A tyrosine on one of the target's helices marks the middle of this binding site, with a phenylalanine and several leucines on one side and a stretch of lysines, alanines and an arginine on the other. The target is the small ribosomal subunit protein uS7c of green plants (Viridiplantae), a component of the chloroplast ribosome. Every structure and binding outcome described here is computed, and none has been measured.

The target sequence is: MNPFLNRLSNPNEDRLIEKLINLFMTSGKKAKSRAILYKVLLNLPVSVTSAVENVKPILEVRKVRIGGKTYEVPALLKAQRQETMAIRWIVQSAIQERKRHNTITRCLITEIVNASQRKGHARKKREDLHRKAEDNRAFLHYRWW

The starting design, a minibinder of 63 residues, is: MEEEKRDLKEFIEHLKKQANEDERKRLEKLERELEEVGDDEEKLEQVMEKLDGMIRKLAERQQ

Folding the sequences together gives this model.
């Protein structure tokens, strides 16, 4: 069985793959972006699901203004936004890591594999965001949502 | 454009290994359409849309 087609048989994996393709897509170059992503998926040894699960954040901070001061208050993220942020971080990190010596295909594969192992630049973005939310735990009582 | 077309040709050949007779004939037609695209981005998008539809039908059949 083709590993690529097997991924599409899993509804959650298929949904996340479409989200990945859409978020990787640049304006006016849909076919080019899809070709790159199909090549990535053919050579990917891990599920997109595992990578997303290990990178998606639970918390963010939102700015709240009280008495002329602005506070960054921890807030829970909705599930859909958690996924979107994770996938965006994976894509952005792969693009940023692309150098003269690496293709975008290899950078995407590396970042997704690292993400599935709780490593890599996208995982670090999650860790930093959670650390910031935890550092601002004292401001939870300013939450209006 | 030539790199994308080469990559897509390789991908289509890979899919043909999993295809039944009707699916293979459609993939071969799509491969010929891909060769005729030249530098026309609109034609490439049309080929890609057809390919995406074929991929989804193949995935559904294998369930």

The binder meets the target with its first and third helices. From the first, Phe11 rests against the target's Phe4, Leu42 and central Tyr38, while from the third, Met48, Asp52 and Ile55 gather around the same tyrosine. Each mutant is made from the working design, meaning the best one so far, and is compared with it.

The first mutant swaps Gln18 to Asn in the binder's first helix, and it is a better predicted binder. Glutamine lies against the target's Met1, Asn2 and Leu5. Asparagine, which carries the same amide on a chain one carbon shorter, touches only Asn2 but forms a hydrogen bond with it. A short polar side chain may fit more comfortably beside the start of the target chain, even though it covers less of it. Asn18 joins the working design.

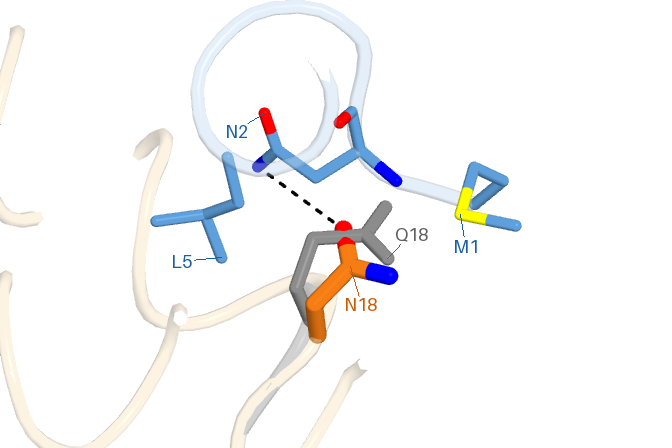
Gln18 to Asn is shown beside target Met1, Asn2 and Leu5, with the old side chain in gray, the new one in orange and the target's residues in blue. In every panel, a dashed line is a polar contact in that particular model; the text follows the consensus of the predictions, so the two can differ.

Swapping Arg56 to Trp in the third helix sharply decreases predicted affinity. The arginine forms salt bridges with the target's Asp14 and Glu18, whereas the mutant cannot be placed on the target with any certainty. Tryptophan is bulky and uncharged, so it probably leaves this acidic patch without a partner and may crowd it too. Arg56 stays.

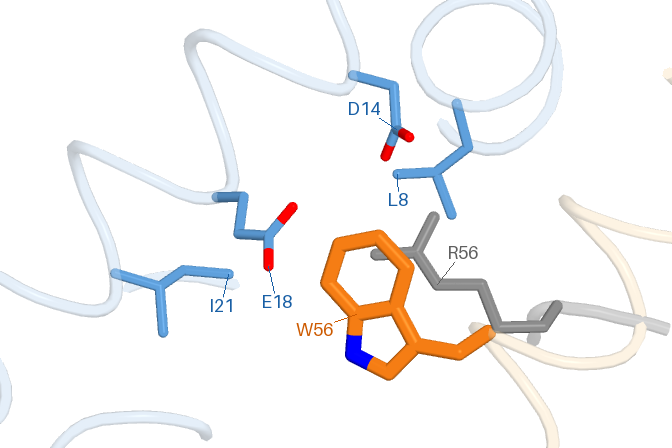
Arg56 to Trp is drawn with target Leu8, Asp14, Glu18 and Ile21.

The next mutant combines Glu41 to Ala with Glu45 to Pro, early in the third helix, and is predicted to bind far worse. Before the swaps, Glu41 pairs with the target's Lys29, while Glu45 lies against Lys30 and Ala31 and accepts a hydrogen bond from the Ala31 backbone. Afterward, no reliable binding arrangement emerges. Losing negative charge beside these lysines could matter, as could proline's tendency to distort a helix, but the effects cannot be separated. Both glutamates are retained.

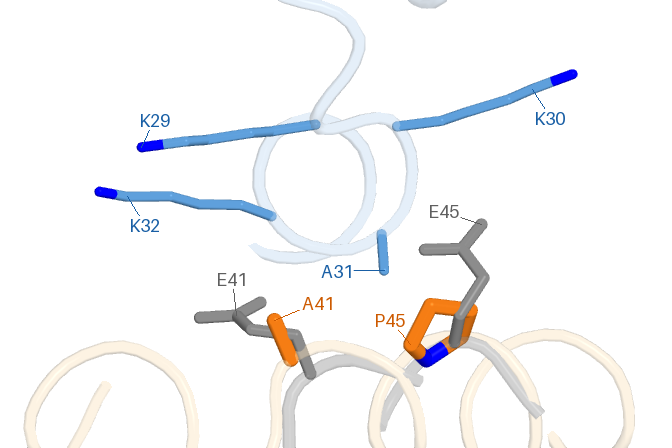
Glu41 to Ala and Glu45 to Pro appear with target Lys29, Lys30, Ala31 and Lys32.

Near the end of the third helix, Gln62 to Ile gives a poorer predicted binder. Glutamine touches the target's Leu5, and isoleucine keeps that contact while also reaching Met1. The contacts therefore do not explain the decline, a reminder that extra packing does not guarantee a gain. The swap is dropped.

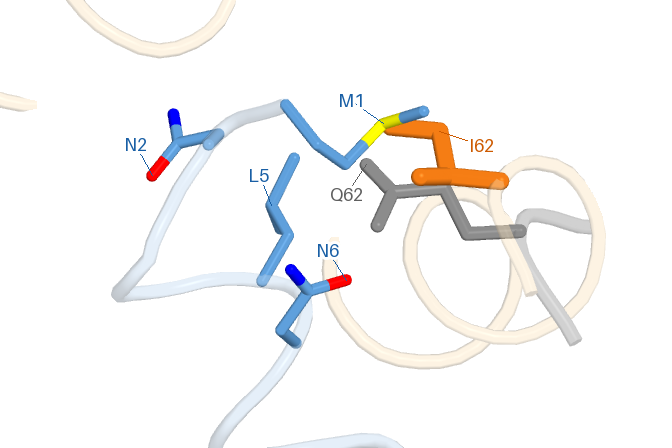
Gln62 to Ile is shown near target Met1, Asn2, Leu5 and Asn6.

With Asp52 to Thr, in the middle of the third helix, predicted affinity increases. Aspartate lies against the target's Arg34, forms a salt bridge with it and hydrogen bonds to Tyr38. Threonine keeps only the bond to the tyrosine. Giving up a salt bridge can pay because a charged group is costly to strip of water, and a plausible inference is that a neutral hydroxyl satisfies Tyr38 more cheaply. Thr52 is carried forward.

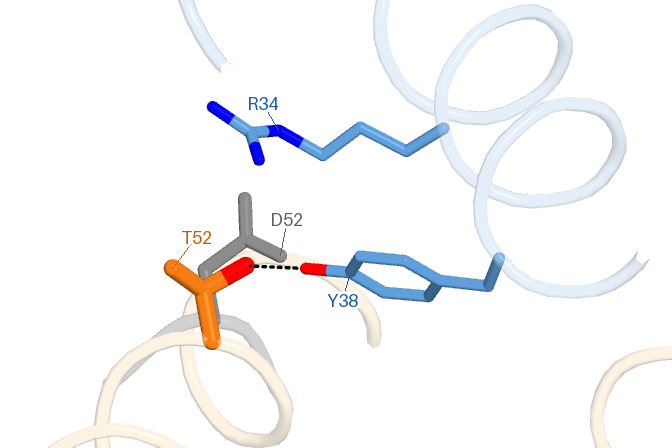
Asp52 to Thr is drawn with target Arg34 and Tyr38.

Next door, Leu51 to Gln is predicted to destabilize the complex severely. The leucine only grazes the target's Tyr38, yet the mutant has no dependable position on the target. So slight a contact hardly accounts for the loss. Leucine may instead help hold the binder's own helices together, a job for which polar glutamine is poorly suited. The working design keeps Leu51.

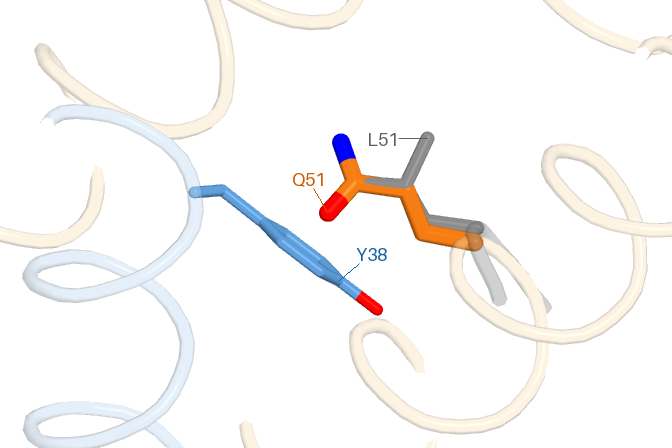
Leu51 to Gln appears alongside target Tyr38.

Back in the first helix, Asn18 to Tyr makes a much poorer predicted binder. Tyrosine still touches the target's Asn2 but lacks the hydrogen bond that asparagine makes to it. Its hydroxyl sits at the far end of a large, rigid ring, which probably suits so near a partner badly. Asn18 remains.

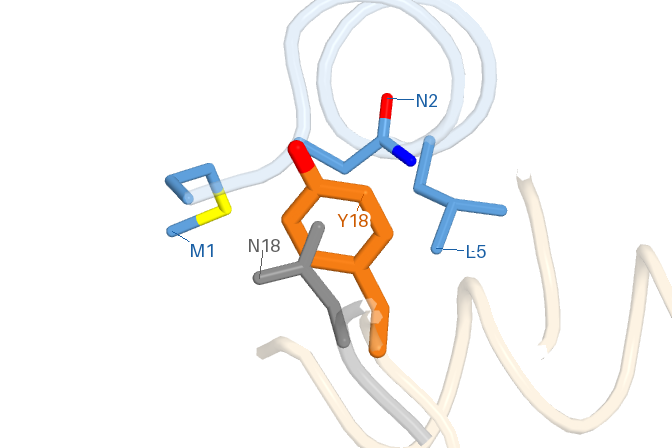
Asn18 to Tyr is shown with target Met1, Asn2 and Leu5.

Changing Phe11 to Ile, midway along the first helix, leaves predicted affinity about the same. Where phenylalanine spans the target's Phe4, Tyr38 and Leu42, the smaller isoleucine reaches only Tyr38. Other binder residues adjust: Glu10 gains a salt bridge to target Lys39, Leu15 meets Phe4, and Thr52 settles against Arg34 while losing its hydrogen bond to Tyr38. These gains and losses may cancel, and the aromatic ring appears dispensable. With no clear benefit, the swap is not adopted.

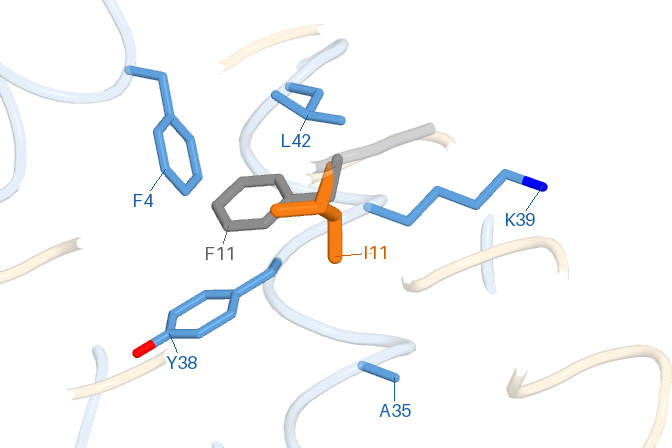
Phe11 to Ile is drawn among target Phe4, Ala35, Tyr38, Lys39 and Leu42.

A mutant pairing Phe11 to Leu with Leu58 to Met, in the third helix, is predicted to bind far better. Leu11 keeps the phenylalanine's contacts with target Phe4, Tyr38 and Leu42, and Met58 touches target Leu5 just as its predecessor does. The new contacts arise elsewhere, as the binder's Leu15, Met48 and Thr52 come to rest on Phe4, Tyr38 and Arg34, respectively. This suggests that both helices seat more snugly, though neither swap is tested alone and neither can take the credit. Both enter the working design.

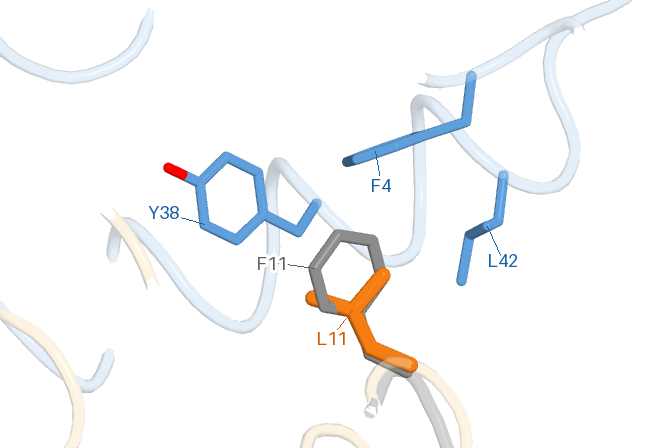
Phe11 to Leu is shown against target Phe4, Tyr38 and Leu42.

Ile55 to Phe, in the third helix, makes no appreciable difference to predicted binding. Either side chain lies against the target's Phe4 and Tyr38. At the edges of the interface, binder Glu4 gains contact with Ala35, Ala59 meets Leu5, and Gln62 hydrogen bonds to the Asn2 backbone. In the center, binder Met48 parts from Tyr38 and Thr52 from Arg34. The larger ring seems to redistribute the packing without improving it, and Ile55 stays.

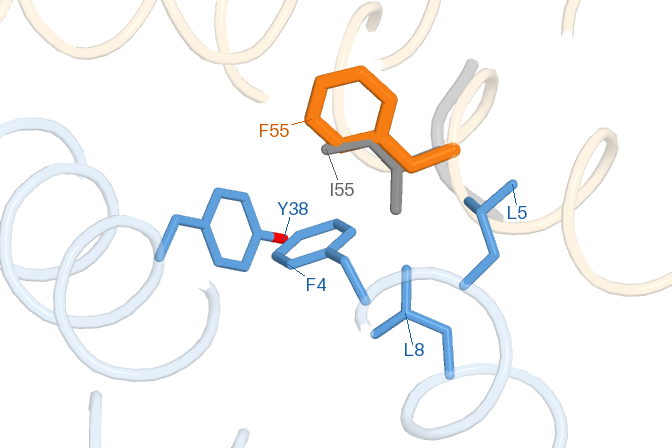
Ile55 to Phe appears with target Phe4, Leu5, Leu8 and Tyr38.

When the swap is Leu11 to Gln, predicted affinity decreases steeply. The binder shifts on the target, and residue 11 leaves Phe4, Tyr38 and Leu42 for the target's Ile58. Binder Leu8 and Leu44 lose their contacts with Ala35 and Ala31, and His14 loses its hydrogen bond to Asn2. Burying an amide in this greasy patch is probably too costly, which fits the tolerance of phenylalanine, isoleucine and leucine here. Leu11 is kept.

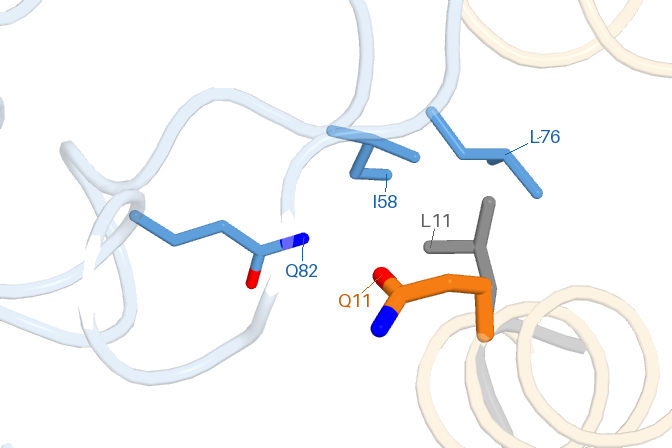
Leu11 to Gln is drawn with target Ile58, Leu76 and Gln82, the old binder laid onto the mutant's pose.

Together, Asp7 to Glu in the first helix and Met48 to Leu in the third are predicted to destabilize the complex greatly. Glu7 preserves the packing and salt bridge with the target's Lys39. Leu48 still touches Ala31 and Arg34 but no longer reaches Ala35 or Tyr38. The binder's Glu45 also lets go of Lys30, and Thr52 of Arg34. The contacts suggest that methionine's long, unbranched chain is missed, although a contribution from Glu7 cannot be excluded. Neither swap is kept.

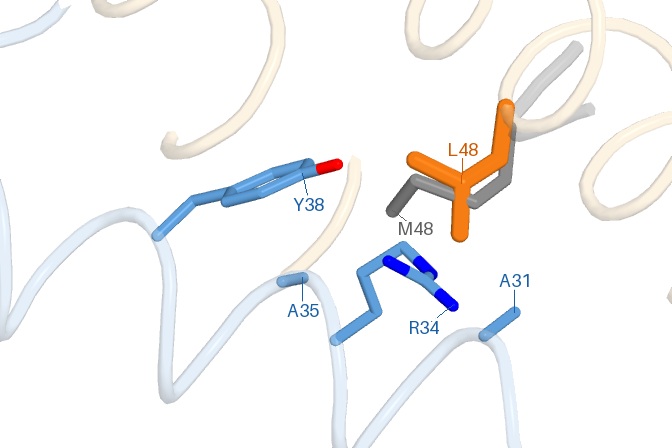
Met48 to Leu is shown with target Ala31, Arg34, Ala35 and Tyr38.

Swapping Leu44 to Arg and Glu45 to Arg, early in the third helix, yields a far poorer predicted binder. In the working design, Leu44 covers the target's Ala31, and Glu45 hydrogen bonds to the backbone of Lys30 and Ala31. The mutant finds no convincing placement. Arginine cannot accept hydrogen bonds as a carboxylate does, and the nearby target lysines probably repel the added positive charge. Either swap or both could be responsible, and both are discarded.

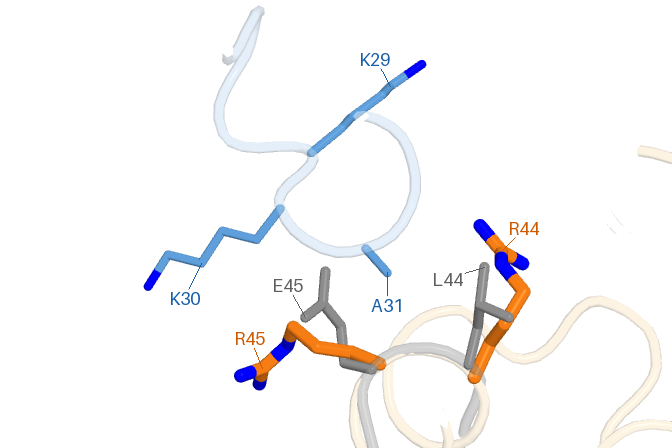
Leu44 to Arg and Glu45 to Arg appear beside target Lys29, Lys30 and Ala31, with the mutant laid onto the working design's pose.

At the binder's tail, the mutant with Gln62 to Leu and Gln63 to Glu is predicted to bind much worse. Gln62 by now touches the target's Met1 and Leu5, whereas leucine retains only Leu5. Gln63, just past the helix, hydrogen bonds to the backbone of target Ser9, while glutamate makes no lasting contact. Binder Met48 also loses Tyr38. Glutamate's inability to donate a side-chain hydrogen bond may contribute, but the paired swaps leave the cause open. Both glutamines stay.

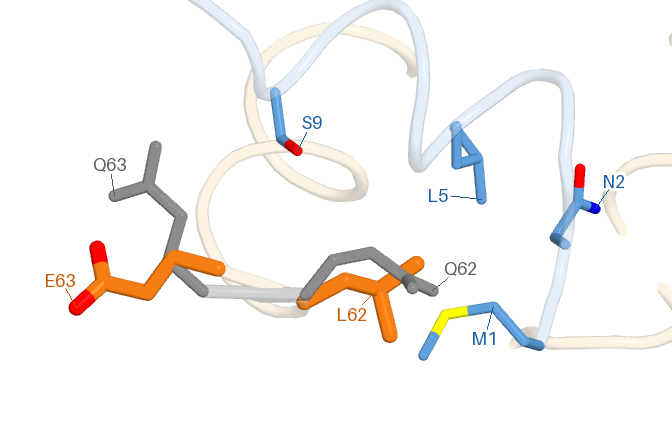
Gln62 to Leu and Gln63 to Glu are drawn with target Met1, Asn2, Leu5 and Ser9.

In the first helix, Asn18 to Thr leaves predicted affinity essentially unchanged. In the current model, Asn18 touches the target's Asn2 without its earlier hydrogen bond. Threonine makes both the contact and the bond, and binder Gln62 gains a bond to the Asn2 backbone. Such bonds may add little at the rim of an interface, where water competes for them. Asn18 is retained.

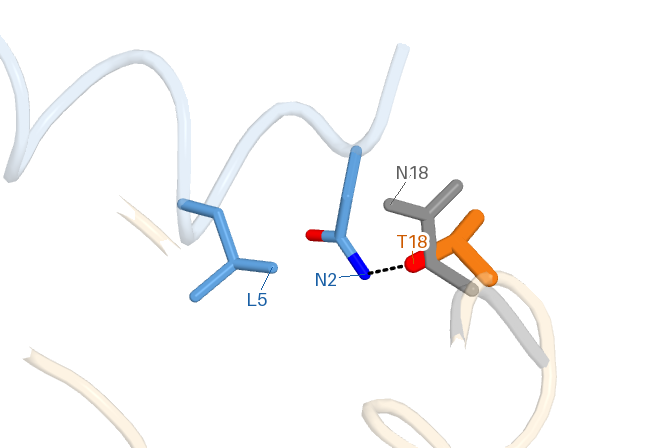
Asn18 to Thr is shown next to target Asn2 and Leu5.

The Asn18 to Asp mutant is predicted to bind about as well as the working design. Aspartate has nearly the shape of asparagine, and it keeps the contact with target Asn2 while adding a hydrogen bond. Taken with glutamine, tyrosine and threonine, this suggests that compact size matters more here than the particular polar group. The working design is unchanged.

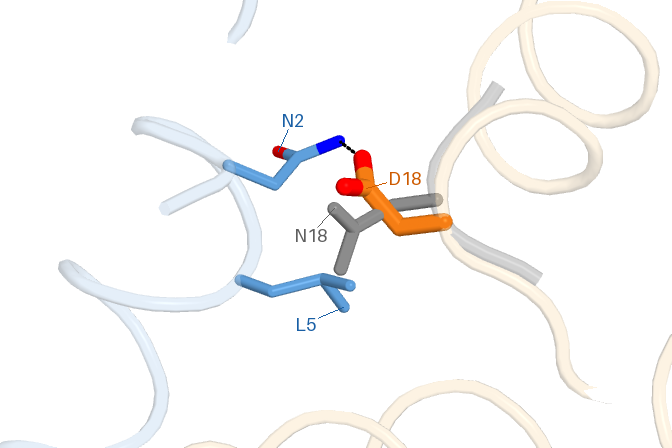
Asn18 to Asp appears with target Asn2 and Leu5.

The best design overall therefore carries Phe11 to Leu, Gln18 to Asn, Asp52 to Thr and Leu58 to Met. It is a far better predicted binder than the starting design, and its interface is modelled with confidence.

Its sequence is: MEEEKRDLKELIEHLKKNANEDERKRLEKLERELEEVGDDEEKLEQVMEKLTGMIRKMAERQQ

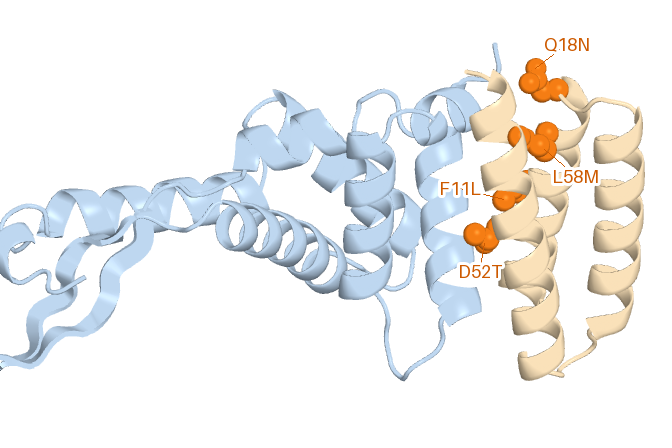
The whole final complex is shown with the target in pale blue, the binder in pale orange and the side chains that differ from the start as orange spheres.

For this target, the predictions favor a hydrophobic center laid over Phe4, Leu5, Tyr38 and Leu42. Binder position 11 needs a nonpolar side chain, with the best result coming from leucine there together with methionine at 58. Leu15 adds to this packing, and position 55 accepts isoleucine or phenylalanine. Neutral threonine is preferred to aspartate at 52, beside the target's tyrosine, and leucine is worth keeping at 51 despite its slight contact. Met48 spans the target from Ala31 to Tyr38, though the evidence for its importance comes from a paired swap.

Around that center, the predictions favor polar groups matched to their surroundings: arginine at 56 facing the target's Asp14 and Glu18, a short polar residue at 18 beside Asn2, and glutamine at 62. Paired swaps also support keeping Gln63 near the target's Ser9, and Glu41, Leu44 and Glu45 against its stretch from Lys29 to Ala31. They argue against glutamine at 11 or 51, large aromatic rings at 18 or 56, branched hydrophobic residues at 62, and combinations that bring proline or positive charge to the early part of the third helix.